# Fitting a nanobody around a lysine on a YceI family protein

A lysine sits on a strand of the YceI family protein from an unclassified Endozoicomonas, offering a binder both a charged tip and a greasy stem. This series of nanobody variants explored the surface around it. All structures and binding effects were predicted by computer, with nothing measured in the lab.

Target: MRFQPAPINSKGKKMKKILLFLLVLTACGLSNAAQYELNRDISRVSFATVKLEYVIEPASISSLTGSINETGLLTLDIPISGIDTGIGIRNERLNKLFFQSDLFPSAKVSAQISKSLLALGTVVKQLTVPAKVTLYGQTQELEFPVNVVKCGDLLSVASTEPVIIRASQFGVPAKNLTELAKTVGQIPISETVPVNFSLVFSK

Starting nanobody: QLQLVESGGGLVQAGGSMRLSCAASGSISNYIMGWHRQAPGKQRELVAAIYLGDSGADDSVKGRFTISRDNTKNTVYLQMNSLKVEDTAVYYCARDSNDPSDEYTYWGQGTQVTVSS

Modelled complex:
């Protein structure tokens, strides 16, 4: 973009347009800011896989994004590509075979945060938060027991107990689990997993 | 079910003061309590909230309105100073819910505040 200041006398209209242009760009940037943004570096979703009926293997999802907007709408985008089991080929198989992340690349969460909670400077409460969860293209409303800690510009939301997720609740076909199991000698793998999270938002 | 009853509304001149009360039929001590208002033709909006020893107010009333409570009387107050005509609304008391078996928010019936010029 070629930007050249114009002389003030014969091109005063150009100077006004340039100055107005800069003000509009600044205002547009400010008007697009969310009230809170998720800190991706310290926020995590944790779960565990269960195989052979009793072998529990921890896993996590990182690189999630999220915000709470001016109306108190909380949204999260949880990329399936962020799954980390500690084993690269297992991550790939969960993406390709189980979650089909080429079709359904992320889980999404939305919840309404009360404006009263947002107006307070300090909050220490245990709540049960209803949220809409979209996974594999299907949306379910789930309830999440959490601790909410708010101090100044920081808002922490952490589960107080695991939430049990069954993949079939979201329409994940049984054949996806069968295809995953074939890659590991057809051992039993549970479609049901415990899920926890620790989320940190800041202004 | 919890009941919230607002009182203290009425007609007041601009620049004046008024105190609203909200009597609860049950405990308020561990809940977020709030005042909301609804002007004719507008959506209900938060005015102020209180939780334990902390409070906050909407920017439109900050410095003019103060929320407080008396847990022994199960009562929440809104002290309104330097009232403006645009403060004219029905004022509602509200309580959040800590228990998943309860509704999220309980509302009173409201009390009318009218600020005349």
């Amino acid at each position: 973009m070629r930007f050249q200041p114009a002389p003030i006398n014969s091109k005063g209209k150009k100077m006004k347009k340039i100055l107005l242009f800069l003000l509009v760009l600044t205002a547009c940037g400010l008007s697009n800011a969310a009230q809170y943004e998720l800190n991706r570096d310290i926020s995590r979703v944790s779960f565990a896989t269960v195989k052979l009926e009793y072998v529990i293997e921890p896993a996590s999802i990182s690189s999630l994004t999220g915000s709470i907007n001016e109306t108190g709408l909380l949204t999260l985008d949880i990329p399936i590509s962020g799954i980390d089991t500690g084993i690269g080929i297992r991550n790939e198989r969960l993406n390709k075979l189980f979650f089909q992340s080429d079709l359904f690349p992320s889980a999404k969460v939305s919840a309404q945060i009360s404006k009263s909670l947002l107006a307070l400077g300090t909050v220490v409460k245990q709540l049960t938060v209803p949220a809409k969860v979209t996974l594999y293209g299907q949306t379910q409303e789930l309830e999440f027991p959490v601790n909410v800690v708010k101090c100044g510009d920081l808002l922490s939301v952490a589960s107080t107990e695991p939430v049990i997720i069954r993949a079939s609740q979201f329409g994940v076909p049984a054949k996806n689990l069968t295809e995953l199991a074939k890659t590991v000698g057809q051992i039993p793998i549970s479609e049901t997993v415990p899920v926890n999270f620790s989320l940190v938002f800041s202004k | 079910q919890l009941q919230l009853v607002e009182s203290g509304g009425g007609l007041v001149q601009a620049g004046g003061s008024m105190r609203l009360s909200c009597a609860a039929s049950g405990s308020i001590s561990n809940y977020i309590m709030g005042w909301h208002r609804q002007a004719p033709g507008k959506q209900r909006e938060l005015v102020a909230a209180i939780y334990l020893g902390d409070s906050g107010a909407d920017d439109s009333v900050k410095g003019r309105f103060t929320i407080s409570r008396d847990n022994t009387k199960n009562t929440v107050y809104l002290q309104m100073n330097s009232l403006k005509v645009e403060d004219t609304a029905v004022y509602y008391c509200a309580r959040d819910s800590n228990d998943p078996s309860d509704e999220y928010t309980y509302w009173g019936q409201g009390t009318q505040v009218t600020v005349s010029s």

Residues are numbered sequentially along each chain, not by an antibody scheme. Each mutant was made from, and compared with, the current lead, initially the starting nanobody.

## Y51V

In CDR2, Y51 lay against target L120, V123, V124 and K125 and hydrogen-bonded to the V124 backbone. Valine made a far poorer predicted binder. The mutant could not be placed reliably, probably because valine lacks the ring's reach and its hydroxyl.

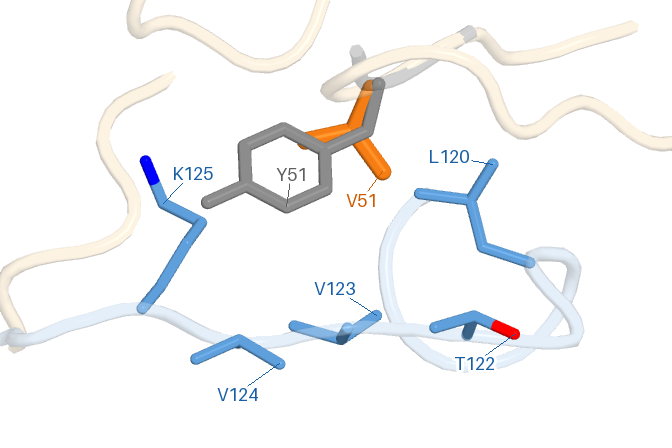
Y51V on the earlier pose, with the old side chain gray, the new one orange and target residues, including L120 and K125, blue. In every panel, a dashed line is a polar contact in that particular model; some don't hold up in repeat predictions, and the text doesn't count them.

## N98D

The CDR3 residue N98 hydrogen-bonded to target K125. With aspartate, the modelled interaction was essentially unchanged. Although its charge complements lysine, D98 found no lasting contact, suggesting that the original bond contributed little.

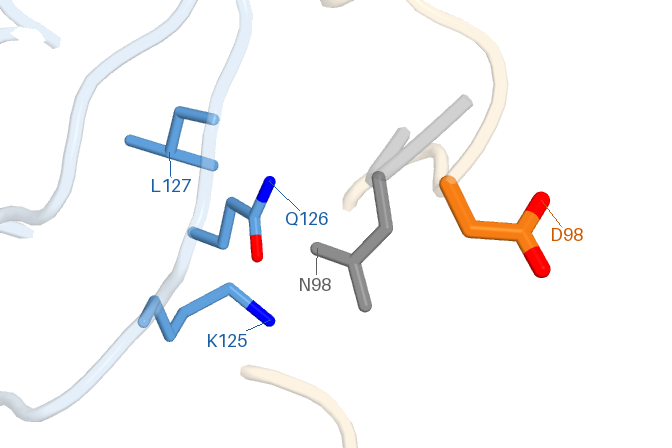
N98D beside target K125, Q126 and L127.

## N98E

Glutamate, a longer acid, next replaced the same partner of target K125. Predicted binding again stayed level. E98 also held no steady contact, so extra reach apparently did not secure a salt bridge.

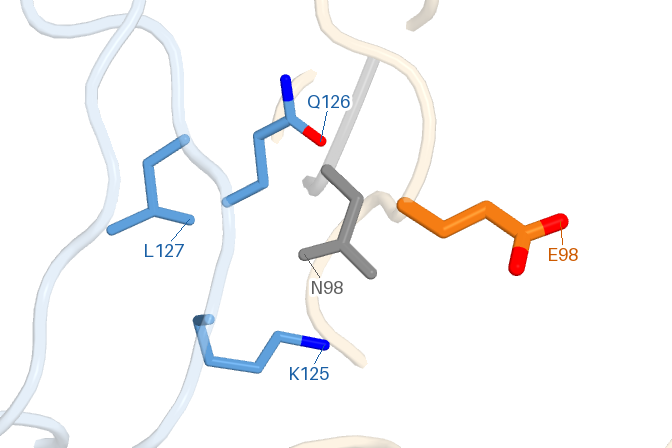
N98E beside target K125, Q126 and L127.

## A49T+Y51R+D54N

In CDR2, A49 rested on target S116 and L120, Y51 covered the patch around V123, and D54 hydrogen-bonded to the G121 and T122 backbone. The modelled interaction became much weaker. No dependable pose emerged; losing the tyrosine is a plausible cause, though the changes were not separated.

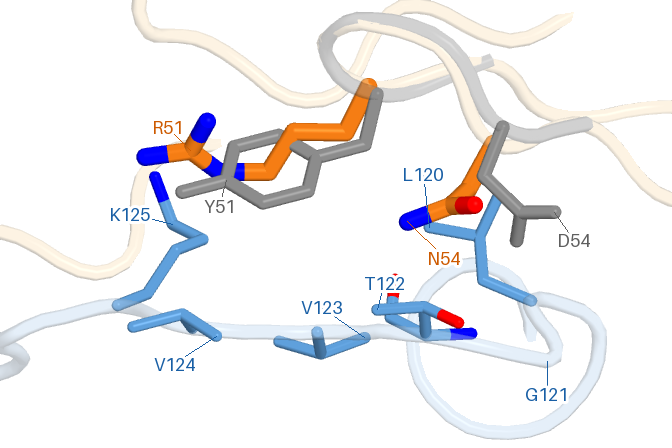
Y51R+D54N on the earlier pose, near target L120 through K125.

## A49L+N98H+P100E

Binder A49 met target S116 and L120, while CDR3's N98 and P100 met K125 and T128, respectively. This mutant was a far poorer predicted binder. Its placement was uncertain, leaving crowding by leucine as just one possible explanation.

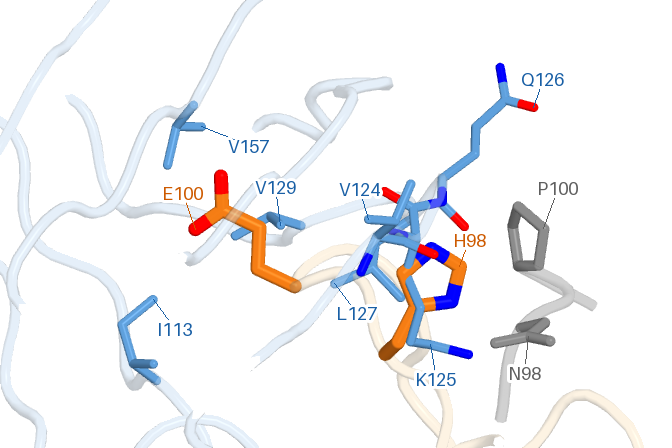
N98H+P100E on the earlier pose, near target I113, K125, L127 and V129.

## D54V

Binder D54 hydrogen-bonded to the target loop's backbone at G121 and T122. Valine weakened the modelled interaction. There was no convincing pose, perhaps because a hydrocarbon side chain cannot supply those bonds.

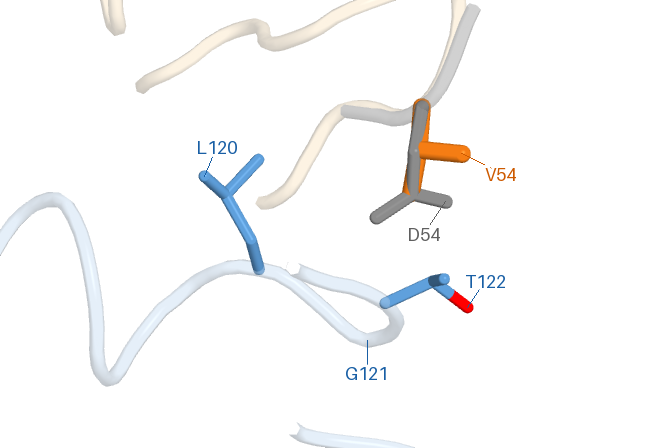
D54V beside target L120, G121 and T122.

## P100A

CDR3's P100 leaned on target T128. Alanine gave a better predicted binder, which became the current lead. A100 formed backbone-to-backbone hydrogen bonds with target S114 and T128 and nestled against V129. Nearby, binder N98 paired with the T128 backbone, D99 met target P130, and D102 met S114. Proline restricts the backbone and lacks an amide hydrogen, so removing it probably let CDR3 align with the target strand.

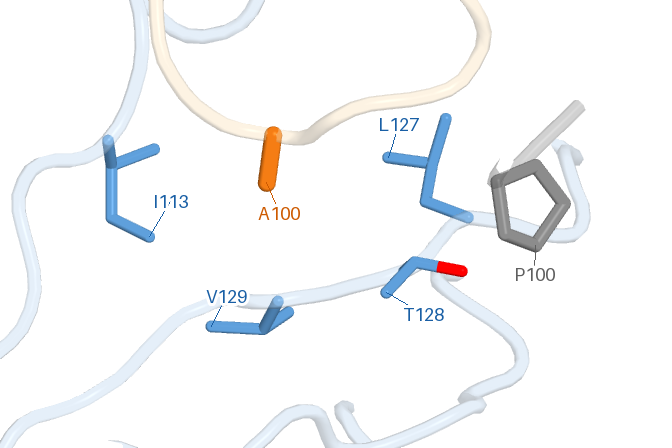
P100A near target I113, T128 and V129, with the old binder laid onto the new pose.

## I32F+D54L+Y104R

CDR1's I32 touched target L120 and K125, D54 held the G121–T122 loop, and CDR3's Y104 had no regular partner. Predicted binding fell sharply. Without a trustworthy pose the cause stayed unclear, although leucine, like valine, removed the polar group at position 54.

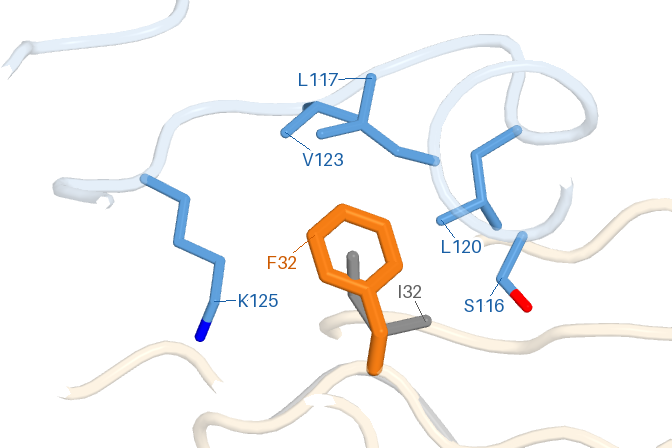
I32F on the earlier pose, among target L117, L120 and K125.

## Y51D

Binder Y51 still spanned target L120 and V123 through K125. Aspartate left the modelled interaction far weaker. D51 kept L120 and formed a salt bridge with K125, but lost V123 and V124. Binder D96 and N98 both released K125, with D96 bonding to target S114 instead. A new charge pair apparently could not replace the ring's broad coverage.

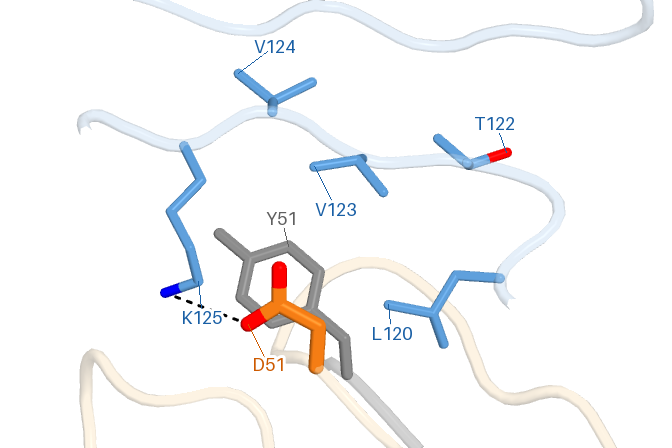
Y51D beside target L120, V123, V124 and K125.

## I28V+D54S+S55T

CDR1's I28 had no stable contact, D54 bonded to the target's G121–T122 backbone, and neighboring S55 grazed L120. The mutant was a comparable predicted binder and was not carried forward. S54 preserved the loop bonds, T55 only brushed the target, and V28 remained unengaged. A small hydroxyl seemed able to stand in for aspartate.

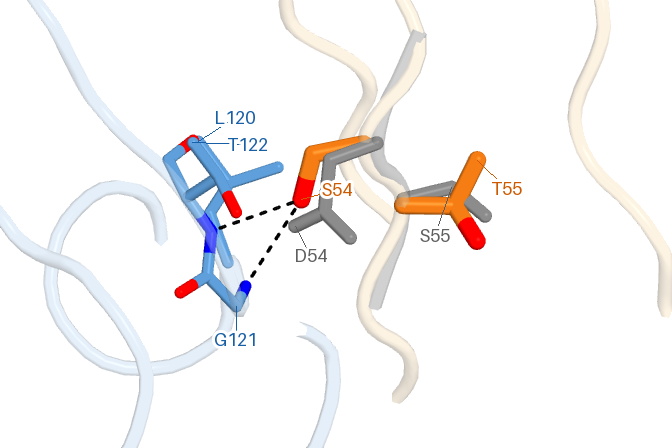
D54S+S55T near target L120, G121 and T122, with the old binder laid onto the new pose.

## Y31W+D99K+A100S

CDR1's Y31 skimmed target K125, D99 rested on P130, and A100 engaged S114, T128 and V129. The modelled interaction grew much stronger, making this the current lead. K99 kept P130 and added a salt bridge to target E143, while W31 and S100 retained their predecessors' contacts. Binder D102 gained a hydrogen bond to the target K115 backbone, and N98 lost its bond to K125. Reversing the charge near E143 may have helped, but no change was tested alone.

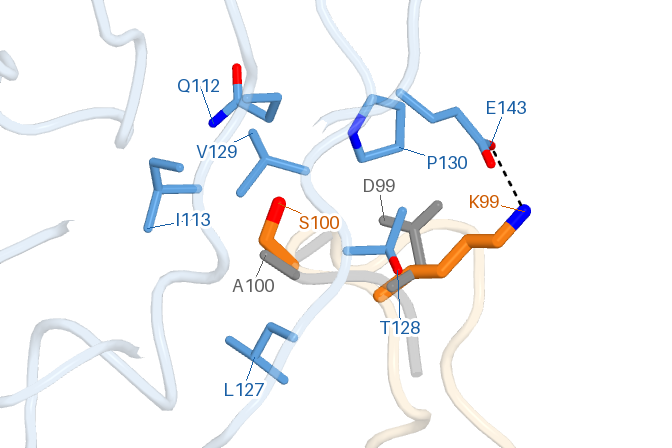
D99K+A100S beside target T128, V129, P130 and E143.

## N98R+K99N+S101E

Within CDR3, N98 paired with the target T128 backbone, K99 engaged P130 and E143, and S101 lightly touched Q112 and S114. A much poorer predicted binder resulted. R98 kept its backbone bond but sat near positive target K125, while E101 approached negative E141. N99 bonded to T128, but the E143 salt bridge vanished. Charge repulsion and the lost bridge probably both contributed.

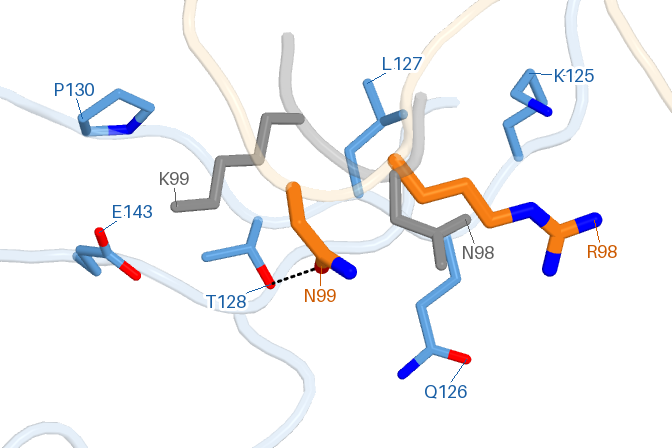
N98R+K99N beside target K125, T128, P130 and E143.

## D54S+S100P+D102S

Binder D54 held target G121 and T122, S100 bonded to S114 and T128, and D102 contacted S114 and K115. Together these changes greatly weakened the modelled interaction. S54 kept its bonds, but S102 disengaged. P100 lay against target L127 and V129 and retained the S114 bond while losing the one to T128, consistent with proline's missing amide hydrogen. The CDR3 changes were thus the likelier causes.

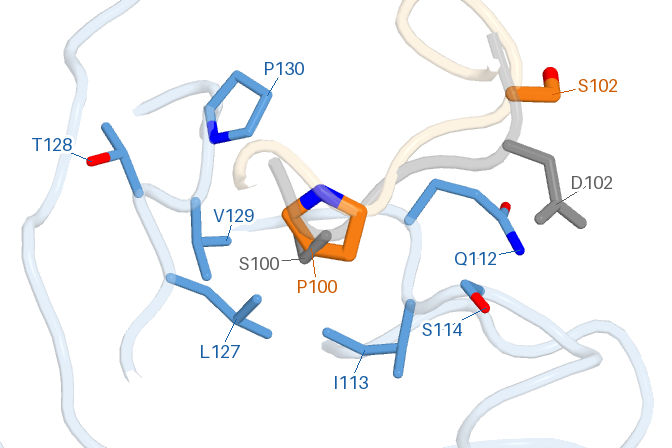
S100P+D102S beside target S114, L127, T128 and V129.

## I32L+D96P+K99F

Binder I32 sat among target S116, L117, L120 and K125, while CDR3's D96 and K99 formed salt bridges with K125 and E143. This was a far poorer predicted binder. No reliable arrangement was available to explain why, though the changes removed the charges behind both bridges.

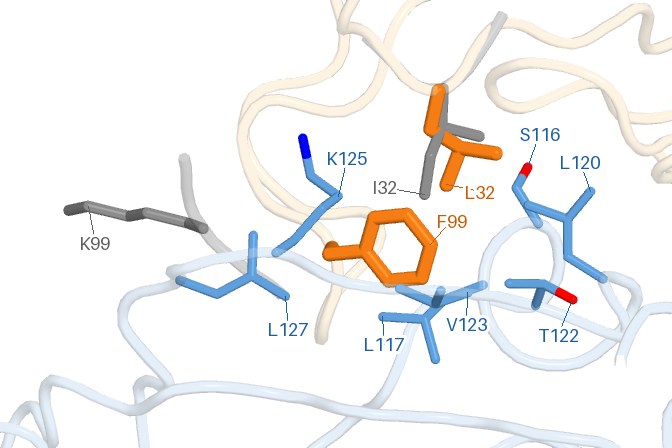
I32L+K99F on the earlier pose, near target L117, L120, K125 and L127.

## K99S+S100A+D102P

In CDR3, K99 contacted target P130 and E143, S100 engaged S114, T128 and V129, and D102 met S114 and K115. The modelled interaction strengthened, and this mutant became the current lead. P102 settled along target Q112, I113 and S114, A100 kept the backbone bonds, and binder S101 reached P130. S99 made only glancing contact. Closer packing, and perhaps a stiffer loop, seemingly outweighed the lost salt bridge.

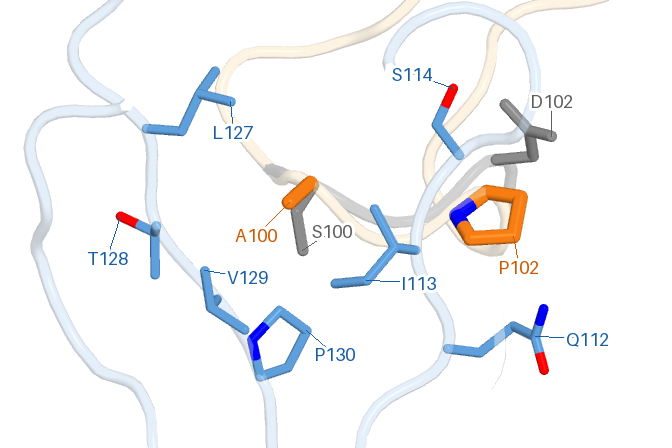
S100A+D102P beside target Q112, I113, S114 and T128.

## I50F+S99L+A100F

CDR2's I50 grazed target L120, S99 brushed T128 and P130, and A100 bonded to the S114 and T128 backbones. Predicted binding dropped steeply. F100 reached a hydrophobic cluster of target I113, L117, L127, V129 and V148, but its backbone bonds disappeared, as did that of binder N98. Binder I32 and L46 also lost target S116. Accommodating the ring probably pulled CDR3 out of alignment.

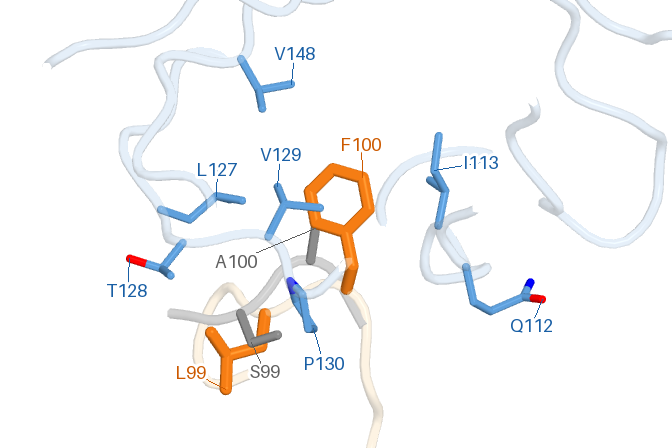
S99L+A100F beside target I113, L127, V129 and V148.

## The resulting design

The best design overall carried Y31W+D99S+P100A+D102P and was a far better predicted binder than the start, with a confidently modelled interface.

Final nanobody: QLQLVESGGGLVQAGGSMRLSCAASGSISNWIMGWHRQAPGKQRELVAAIYLGDSGADDSVKGRFTISRDNTKNTVYLQMNSLKVEDTAVYYCARDSNSASPEYTYWGQGTQVTVSS

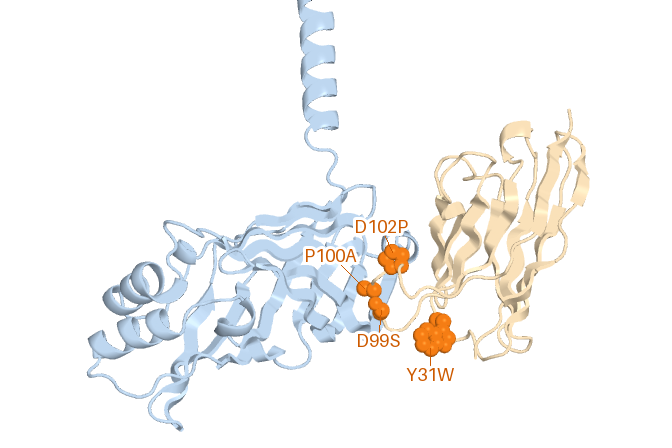
The final complex, with the target pale blue, the binder pale orange and side chains differing from the start as orange spheres.

## What this target wants from a binder

The predictions favor hydrophobic cover around target L120 and K125, supplied by binder I32 and especially the aromatic Y51. Beside them, binder L46 and a small A49 rest against the target helix, though neither was varied alone. Position 54 suits a small hydrogen-bonding side chain, aspartate or apparently serine, facing the target's G121–T122 loop.

In CDR3, they favor backbone pairing with target S114 and T128, with alanine or serine at binder position 100. Proline at 102 and tryptophan at 31 belonged to favorable combinations, as did both lysine and serine at 99.

The predictions argue against short replacements for Y51, greasy residues at 54 and proline at 100. Less directly, the combined changes warn against a bulky ring at 100 and against placing like charges near target K125 or E141.